Engineer: The target is a phage integrase SAM-like domain-containing protein from Flavobacteriaceae, with this sequence: MASIQTVLMNKPNRRMFYPIAIRITKDRKSSYIFTGQYIDKLQWNDAKGQVRKSHPDALSINQLIYKKLSDVEPG

The starting antibody Fv, numbered sequentially along each chain, is: VH: EVQLVQSGRGLVRPGGSLRLSCAASGFTFDDYAMSWVRQGPGMGLEWVSTIHADDGKAYYVDSVKGRFTISRDNSKDTLFLHMTSLRAEDTAVYYCAKIEVNSDHTIYYDSWGQGTLVTVSS VL: DIVMTQSPSTLSASVGDRVTITCRASQSIDDYLAWYQQKPGKAPKLLMYKASTLQTGVPSRFSGSGSGTEFTLTISSLQTDDFATYYCQKGYGVLLTFGPGTKVEIK

Predicted complex (target, then binder):
């Protein structure tokens, strides 16, 4: 059974912003799908796997993440 | 108009405790992370602590970890700093400050409280 | 951790002078930098963010420039209201580190 999480990749770009990725773990192996989004670490909620509401674009970025998640998860 | 109104000054002996408060108005308090920033006598500004609105996750400068606790009551639009095991080097004016974030992820303090003098003296 | 420094520590100037204050970061912070003004006994006031974007209500004699590791704040013609201490601040991340300040005094 595969587990699916939204995570920050632990390799920031030169501006110290972190790629948002979907981690798929099956049989103790993980693969990553990059969402195309980067976020500052202060604005990321690790527990919920989403951008915090204090960011002005939180809703649009989180909607994009949820769309990518639905493309990976069955129904 | 954004306003941050802080509690009055405190005088405490080393090892003592004190709780500061900061009452917010003029903005949706629940949408913003908040910080405490302090300034010792004749010194520069030092970031002390930040707390998030949505889950209350908090961060601290190393010198206060384990002694200071930042908290907030979103139902009363109030920020707190609970200080214990106070030391002489904690003597400072303490400011609460509102964190603003832009679409480009730029972060800055757009509003500040008036400051609360905390004196730790034997 | 990124260390912020400022020069000079203190600057003496007269009304009408052009004043330049420098802030340096130990690593590149791109243009994510804020400047604050603080007068004695008062809370700091935001002057600008993103190195050069003026906050609403800040006089146009204030300007900022720089990116990477070196930044400047310029006051084109110093006024009596401008005698204060100026702080830069790293404008991203968890550690919102300030520079040590530059005091601008009347000569």

All structures and effects discussed here are computed predictions about the binding interface, not measurements.

What does the first trial, VH V101P in CDR-H3, do?

Analyst: Predicted binding is sharply reduced. VH Val101 rests against the target's Gln43, His55 and Pro56, and with proline there the antibody cannot be placed reliably. Proline restricts the backbone and removes its NH, which may distort the loop. Valine stays.

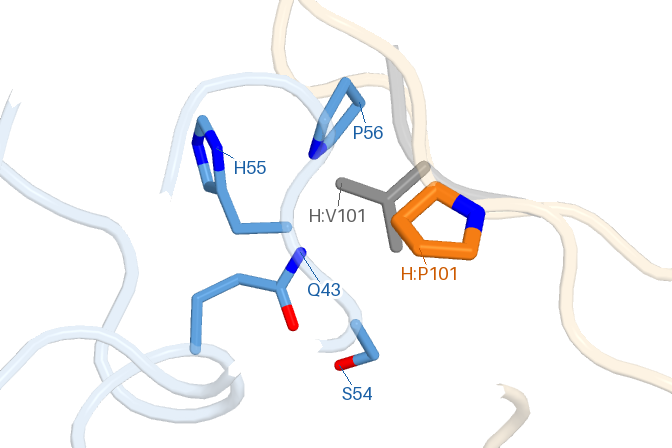
VH V101P is shown near target Gln43, Ser54, His55 and Pro56, with the old side chain gray, the new one orange and target residues blue. The close-ups each come from a single predicted structure, whose polar contacts are dashed; some don't hold up in repeat predictions, and the text doesn't count them.

Engineer: What about VL Y32S, in CDR-L1?

Analyst: It is predicted to be very harmful. VL Tyr32 lies against the target's Phe17, while the serine variant has no dependable binding position. Serine keeps a hydroxyl but is far too short to replace the ring, so the aromatic contact probably matters.

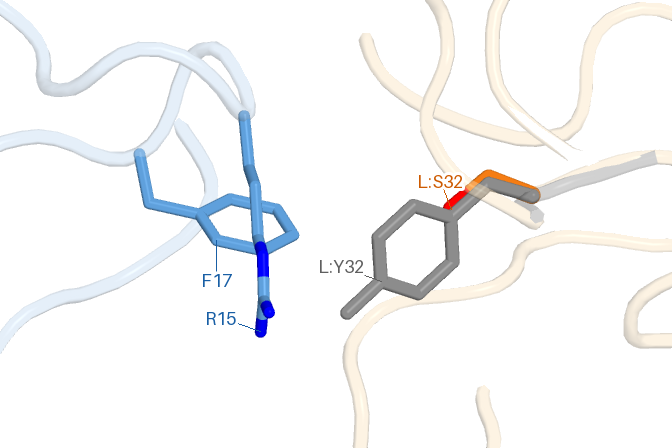
VL Y32S is overlaid on the earlier design's pose, with target Arg15 and Phe17.

Engineer: How does VH Y59F, in CDR-H2, fare?

Analyst: The predicted effect is strongly negative. VH Tyr59 only grazes the target's Leu42, yet removing its hydroxyl leaves the arrangement of the complex uncertain. So light a contact does not explain the size of the loss.

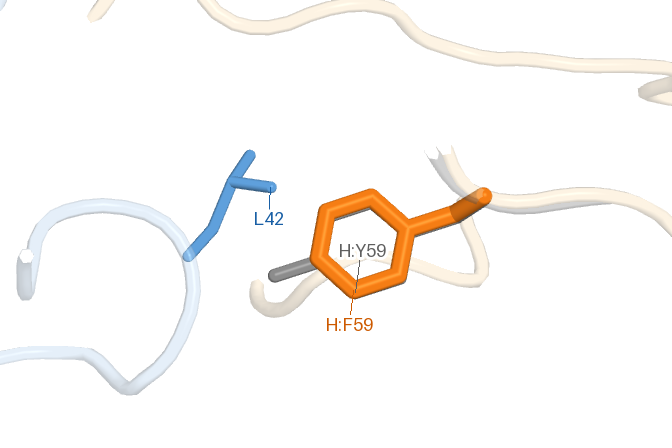
VH Y59F is superimposed on the earlier design's pose beside target Leu42.

Engineer: And VL D30N, in CDR-L1?

Analyst: That is predicted to be about neutral. VL Asp30 has no consistent contact here, whereas asparagine touches the target's Met16. VL Tyr32 also gains hydrogen bonds to the side chain and backbone of target Arg15, but VL Lys50 ends up near that same positive residue. The gains and the repulsion may cancel, and the substitution is not kept.

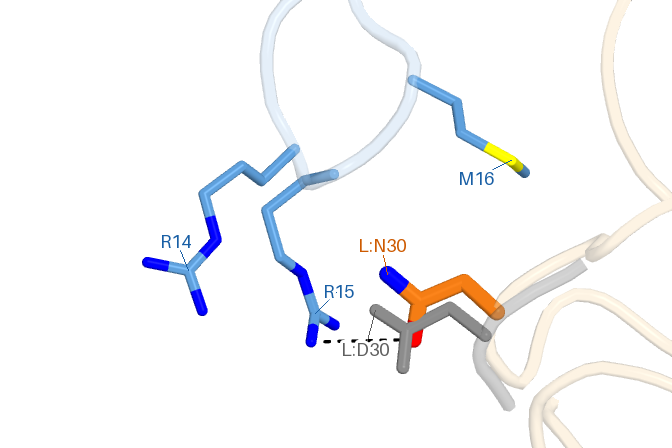
VL D30N appears with target Arg14, Arg15 and Met16.

Engineer: What happens with VH D54Q, in CDR-H2?

Analyst: It is predicted to destabilize the complex severely. VH Asp54 sits against the target's Arg52 and Lys53 and forms a salt bridge with Arg52. Glutamine is longer and uncharged, and no convincing pose emerges. A carboxylate seems well suited to this basic patch.

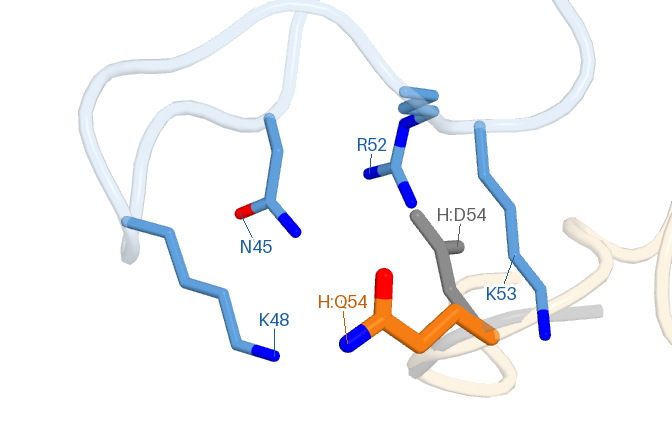
VH D54Q is laid onto the earlier design's pose among target Asn45, Lys48, Arg52 and Lys53.

Engineer: What does VH H52Q do in the same loop?

Analyst: Predicted binding is improved. VH His52 hydrogen-bonds to the backbone of target Leu42 and presses against both Leu42 and Arg52. Glutamine keeps the hydrogen bond and the Arg52 contact but gives up the packing against Leu42. Its flexible amide may make that bond more comfortably than a rigid ring, though the contacts alone do not show why it gains. This becomes the best design so far.

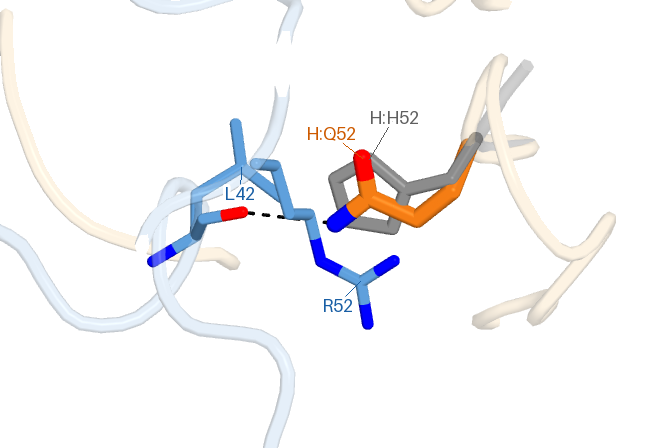
VH H52Q is shown with target Leu42 and Arg52.

Engineer: With VH Gln52 in place, what is the effect of VH D54V?

Analyst: It is predicted to be highly deleterious. Valine cannot replace the aspartate's salt bridge to target Arg52, and it would put a branched, nonpolar group beside charged residues. The antibody's position on the target becomes uncertain.

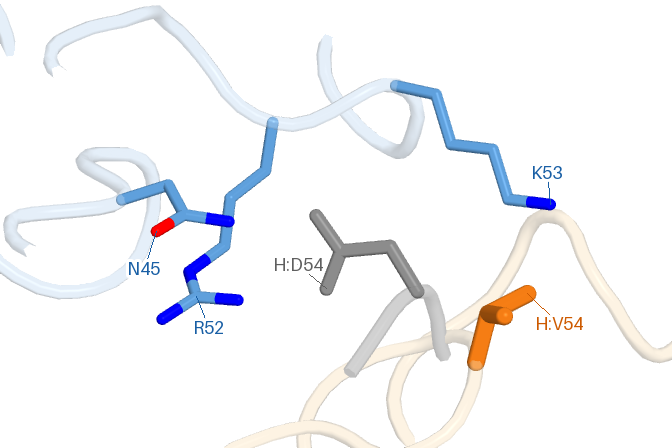
VH D54V is overlaid on the earlier design's pose near target Asn45, Arg52 and Lys53.

Engineer: And next door, VH D55W?

Analyst: Predicted binding is greatly reduced. VH Asp55 also forms a salt bridge with target Arg52. Tryptophan can stack on arginine in some settings, but here it yields no trustworthy pose. The lost charge, the added bulk or both could be responsible.

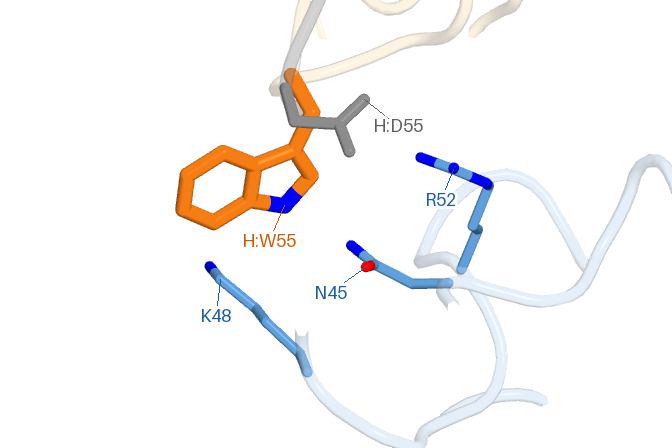
VH D55W is placed on the earlier design's pose with target Asn45, Lys48 and Arg52.

Engineer: How does VL G93L, in CDR-L3, turn out?

Analyst: This substitution is predicted to destabilize the complex badly. VL Gly93 hydrogen-bonds through its backbone to the target's Asp40, and the leucine variant has no well-defined placement. Glycine probably allows a close approach or a backbone shape that leucine cannot manage.

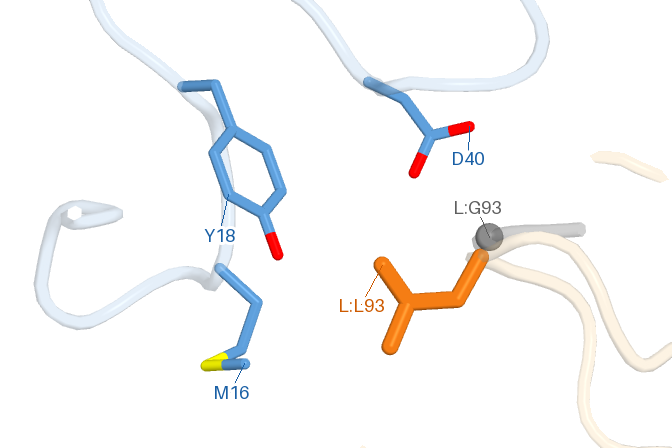
VL G93L appears with target Met16, Tyr18 and Asp40.

Engineer: What about VH D54N, in CDR-H2?

Analyst: The predicted effect is again strongly negative. Asparagine is nearly the same size as aspartate but cannot form the salt bridge with target Arg52, and it too gives no reliable pose. With glutamine, valine and asparagine all faring so poorly, the negative charge is the likeliest requirement.

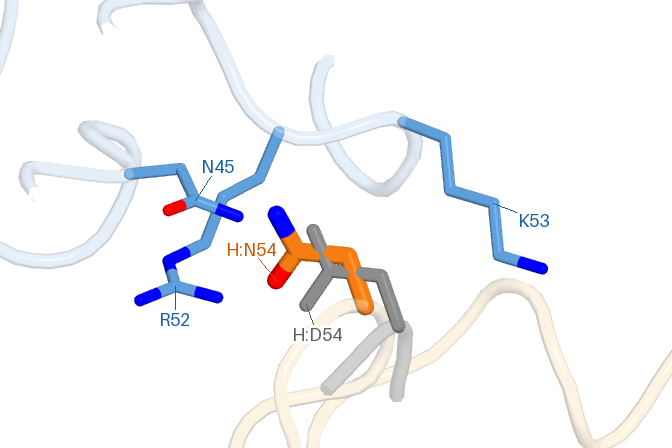
VH D54N is superimposed on the earlier design's pose beside target Asn45, Arg52 and Lys53.

Engineer: What comes of VH I107Y, in CDR-H3?

Analyst: It is predicted to be harmful. VH Ile107 contacts the target's Leu42. Tyrosine keeps that contact, reaches Gln43 and Asp40, and hydrogen-bonds to Asp40, which VH His105 now touches too.

However, VH His105 loses its hydrogen bond to the backbone of target Tyr38, VL Gly93 loses its bond to Asp40, and VH Val101 comes away from target His55. The larger ring appears to win its contacts by displacing more useful ones, so isoleucine stays.

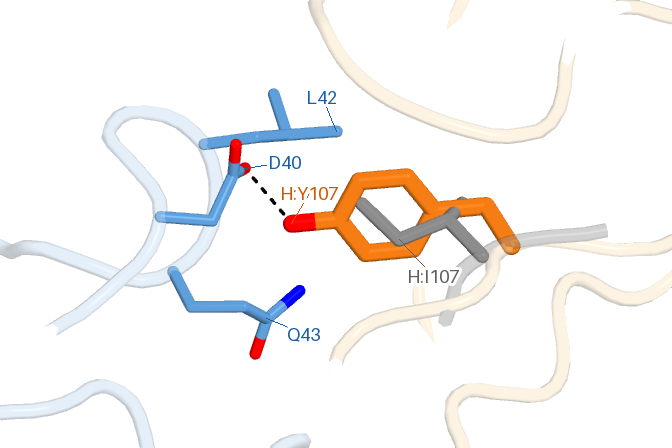
VH I107Y is shown with target Asp40, Leu42 and Gln43.

Engineer: And VL I29L, in CDR-L1?

Analyst: Predicted binding is essentially unchanged. Neither isoleucine nor leucine makes a lasting contact with the target, and exchanging similar hydrophobic side chains here probably leaves the loop much as it is. It is not carried forward.

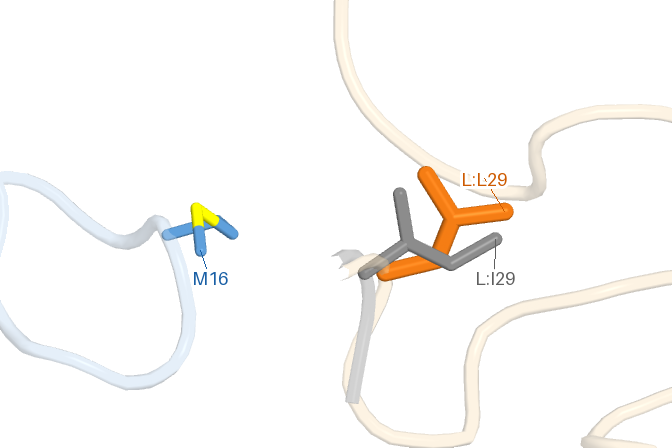
VL I29L appears with target Met16.

Engineer: What does VH N102G do in CDR-H3?

Analyst: It is predicted to be deleterious. VH Asn102 brushes the target's His55 and Pro56, and glycine keeps only a faint contact with Pro56. The hydrogen bond to target Asp57 passes from VH Ser103 to VH His105, while VH Val101 loses His55 and VH Tyr59 loses its hold on target Leu42. Such scattered changes suggest that glycine loosens the loop and lets the interface shift.

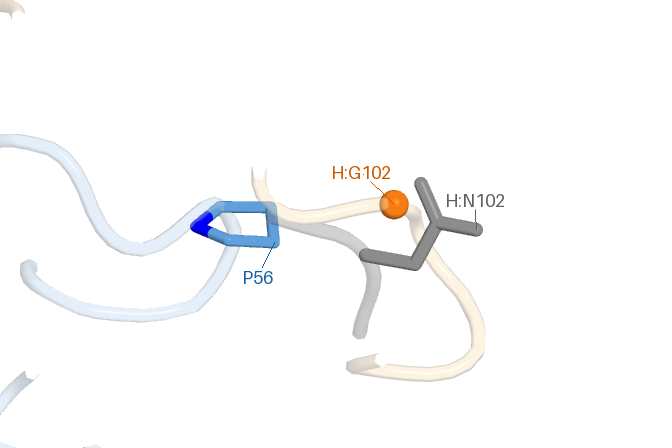
VH N102G is shown beside target Pro56.

Engineer: How does VH V101N, one position earlier, compare?

Analyst: Predicted binding is reduced by a wide margin. Asparagine puts a polar amide where valine meets target Gln43, His55 and Pro56, and no credible pose results. Together with the proline result, this suggests the site needs both a compact nonpolar side chain and an ordinary backbone.

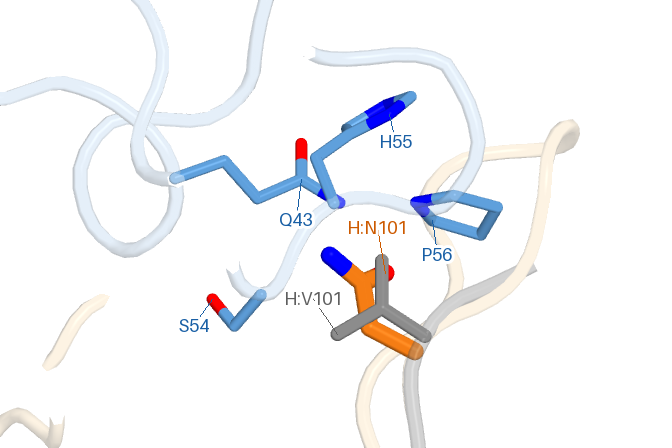
VH V101N is drawn with target Gln43, Ser54, His55 and Pro56.

Engineer: What about VH I99F, at the base of CDR-H3?

Analyst: The predicted effect is negative. VH Ile99 makes only glancing contact with target Leu42. Phenylalanine packs against it properly, but VH Ile107 loses its own contact with that leucine. The ring seems to crowd out a neighbour, and the design does not keep it.

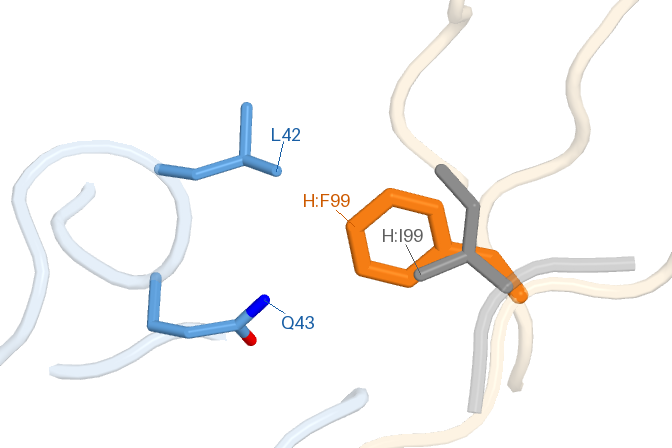
VH I99F appears with target Leu42 and Gln43.

Engineer: And VH N102L, in the same loop?

Analyst: It is predicted to be beneficial. Like asparagine, leucine only skims target His55 and Pro56, so the contacts do not account for the gain. It may support the loop in a way glycine cannot while suiting the nearby proline better than an amide does. VH Leu102 joins VH Gln52 in the best design so far.

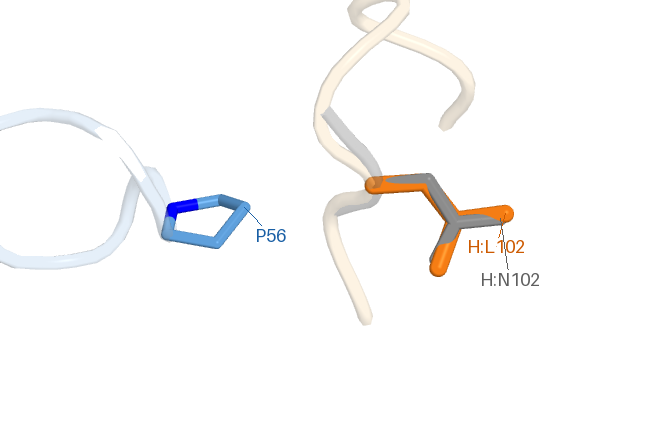
VH N102L is shown beside target Pro56.

Engineer: What does VH A33I, in CDR-H1, do?

Analyst: It is predicted to stabilize the complex. VH Ala33 has no regular contact with the target, whereas isoleucine reaches Leu42 and Ser54. The longer aliphatic side chain probably fills space that alanine leaves empty. This substitution is kept.

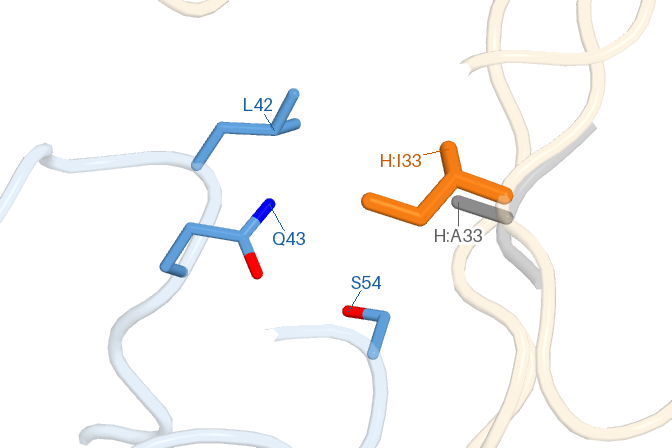
VH A33I is drawn with target Leu42, Gln43 and Ser54.

Engineer: Which design is best overall?

Analyst: The one combining VH H52Q, N102L and A33I, with VL unaltered. Its predicted binding is greatly improved over the start, although confidence in the modelled interface is only moderate.

Its sequence is: VH: EVQLVQSGRGLVRPGGSLRLSCAASGFTFDDYIMSWVRQGPGMGLEWVSTIQADDGKAYYVDSVKGRFTISRDNSKDTLFLHMTSLRAEDTAVYYCAKIEVLSDHTIYYDSWGQGTLVTVSS VL: DIVMTQSPSTLSASVGDRVTITCRASQSIDDYLAWYQQKPGKAPKLLMYKASTLQTGVPSRFSGSGSGTEFTLTISSLQTDDFATYYCQKGYGVLLTFGPGTKVEIK

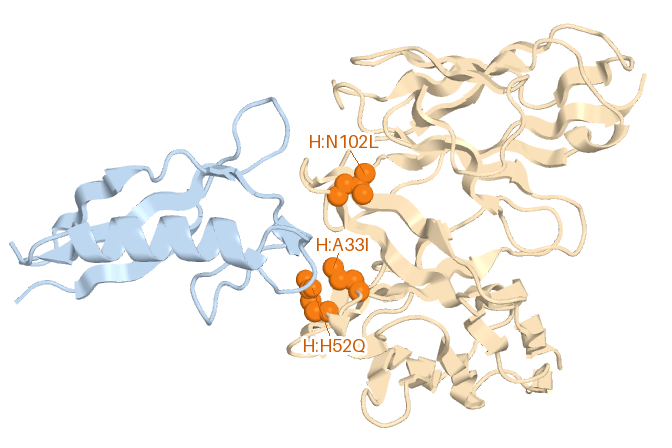
The whole final complex is shown with the target pale blue, the binder pale orange and the side chains that differ from the start as orange spheres.

Engineer: So what does this target want from a binder?

Analyst: The predictions favor negative charge facing target Arg52, supplied by VH Asp54 and Asp55. Beside them, VH Gln52 hydrogen-bonds to the backbone of target Leu42, and the backbone of VH Asp30 bonds to target Lys53. Leu42 itself is surrounded by VH Ile33, VH Tyr59 and VL Val94, and the favored way to add packing there is an aliphatic side chain at VH 33.

Along the target's His55 to Asp57 stretch, they favor valine at VH 101 and leucine at VH 102, with VH Ser103 bonding to Asp57. VH His105 spans target Phe17, Ile39 and His55, and hydrogen-bonds to His55 and the Tyr38 backbone, though neither it nor Ser103 is varied in these trials. Target Met16 and Phe17 are met by the aromatic rings of VL Tyr32 and Tyr92, while Asp40 appears to want the unobstructed backbone of VL Gly93.

The predictions argue against neutralizing VH Asp54 or Asp55, shrinking VL Tyr32, removing the hydroxyl of VH Tyr59, or putting a bulky side chain at VL 93. They also disfavor proline or asparagine at VH 101, glycine at VH 102, and aromatic rings at VH 99 or 107, where new contacts come at the expense of existing ones.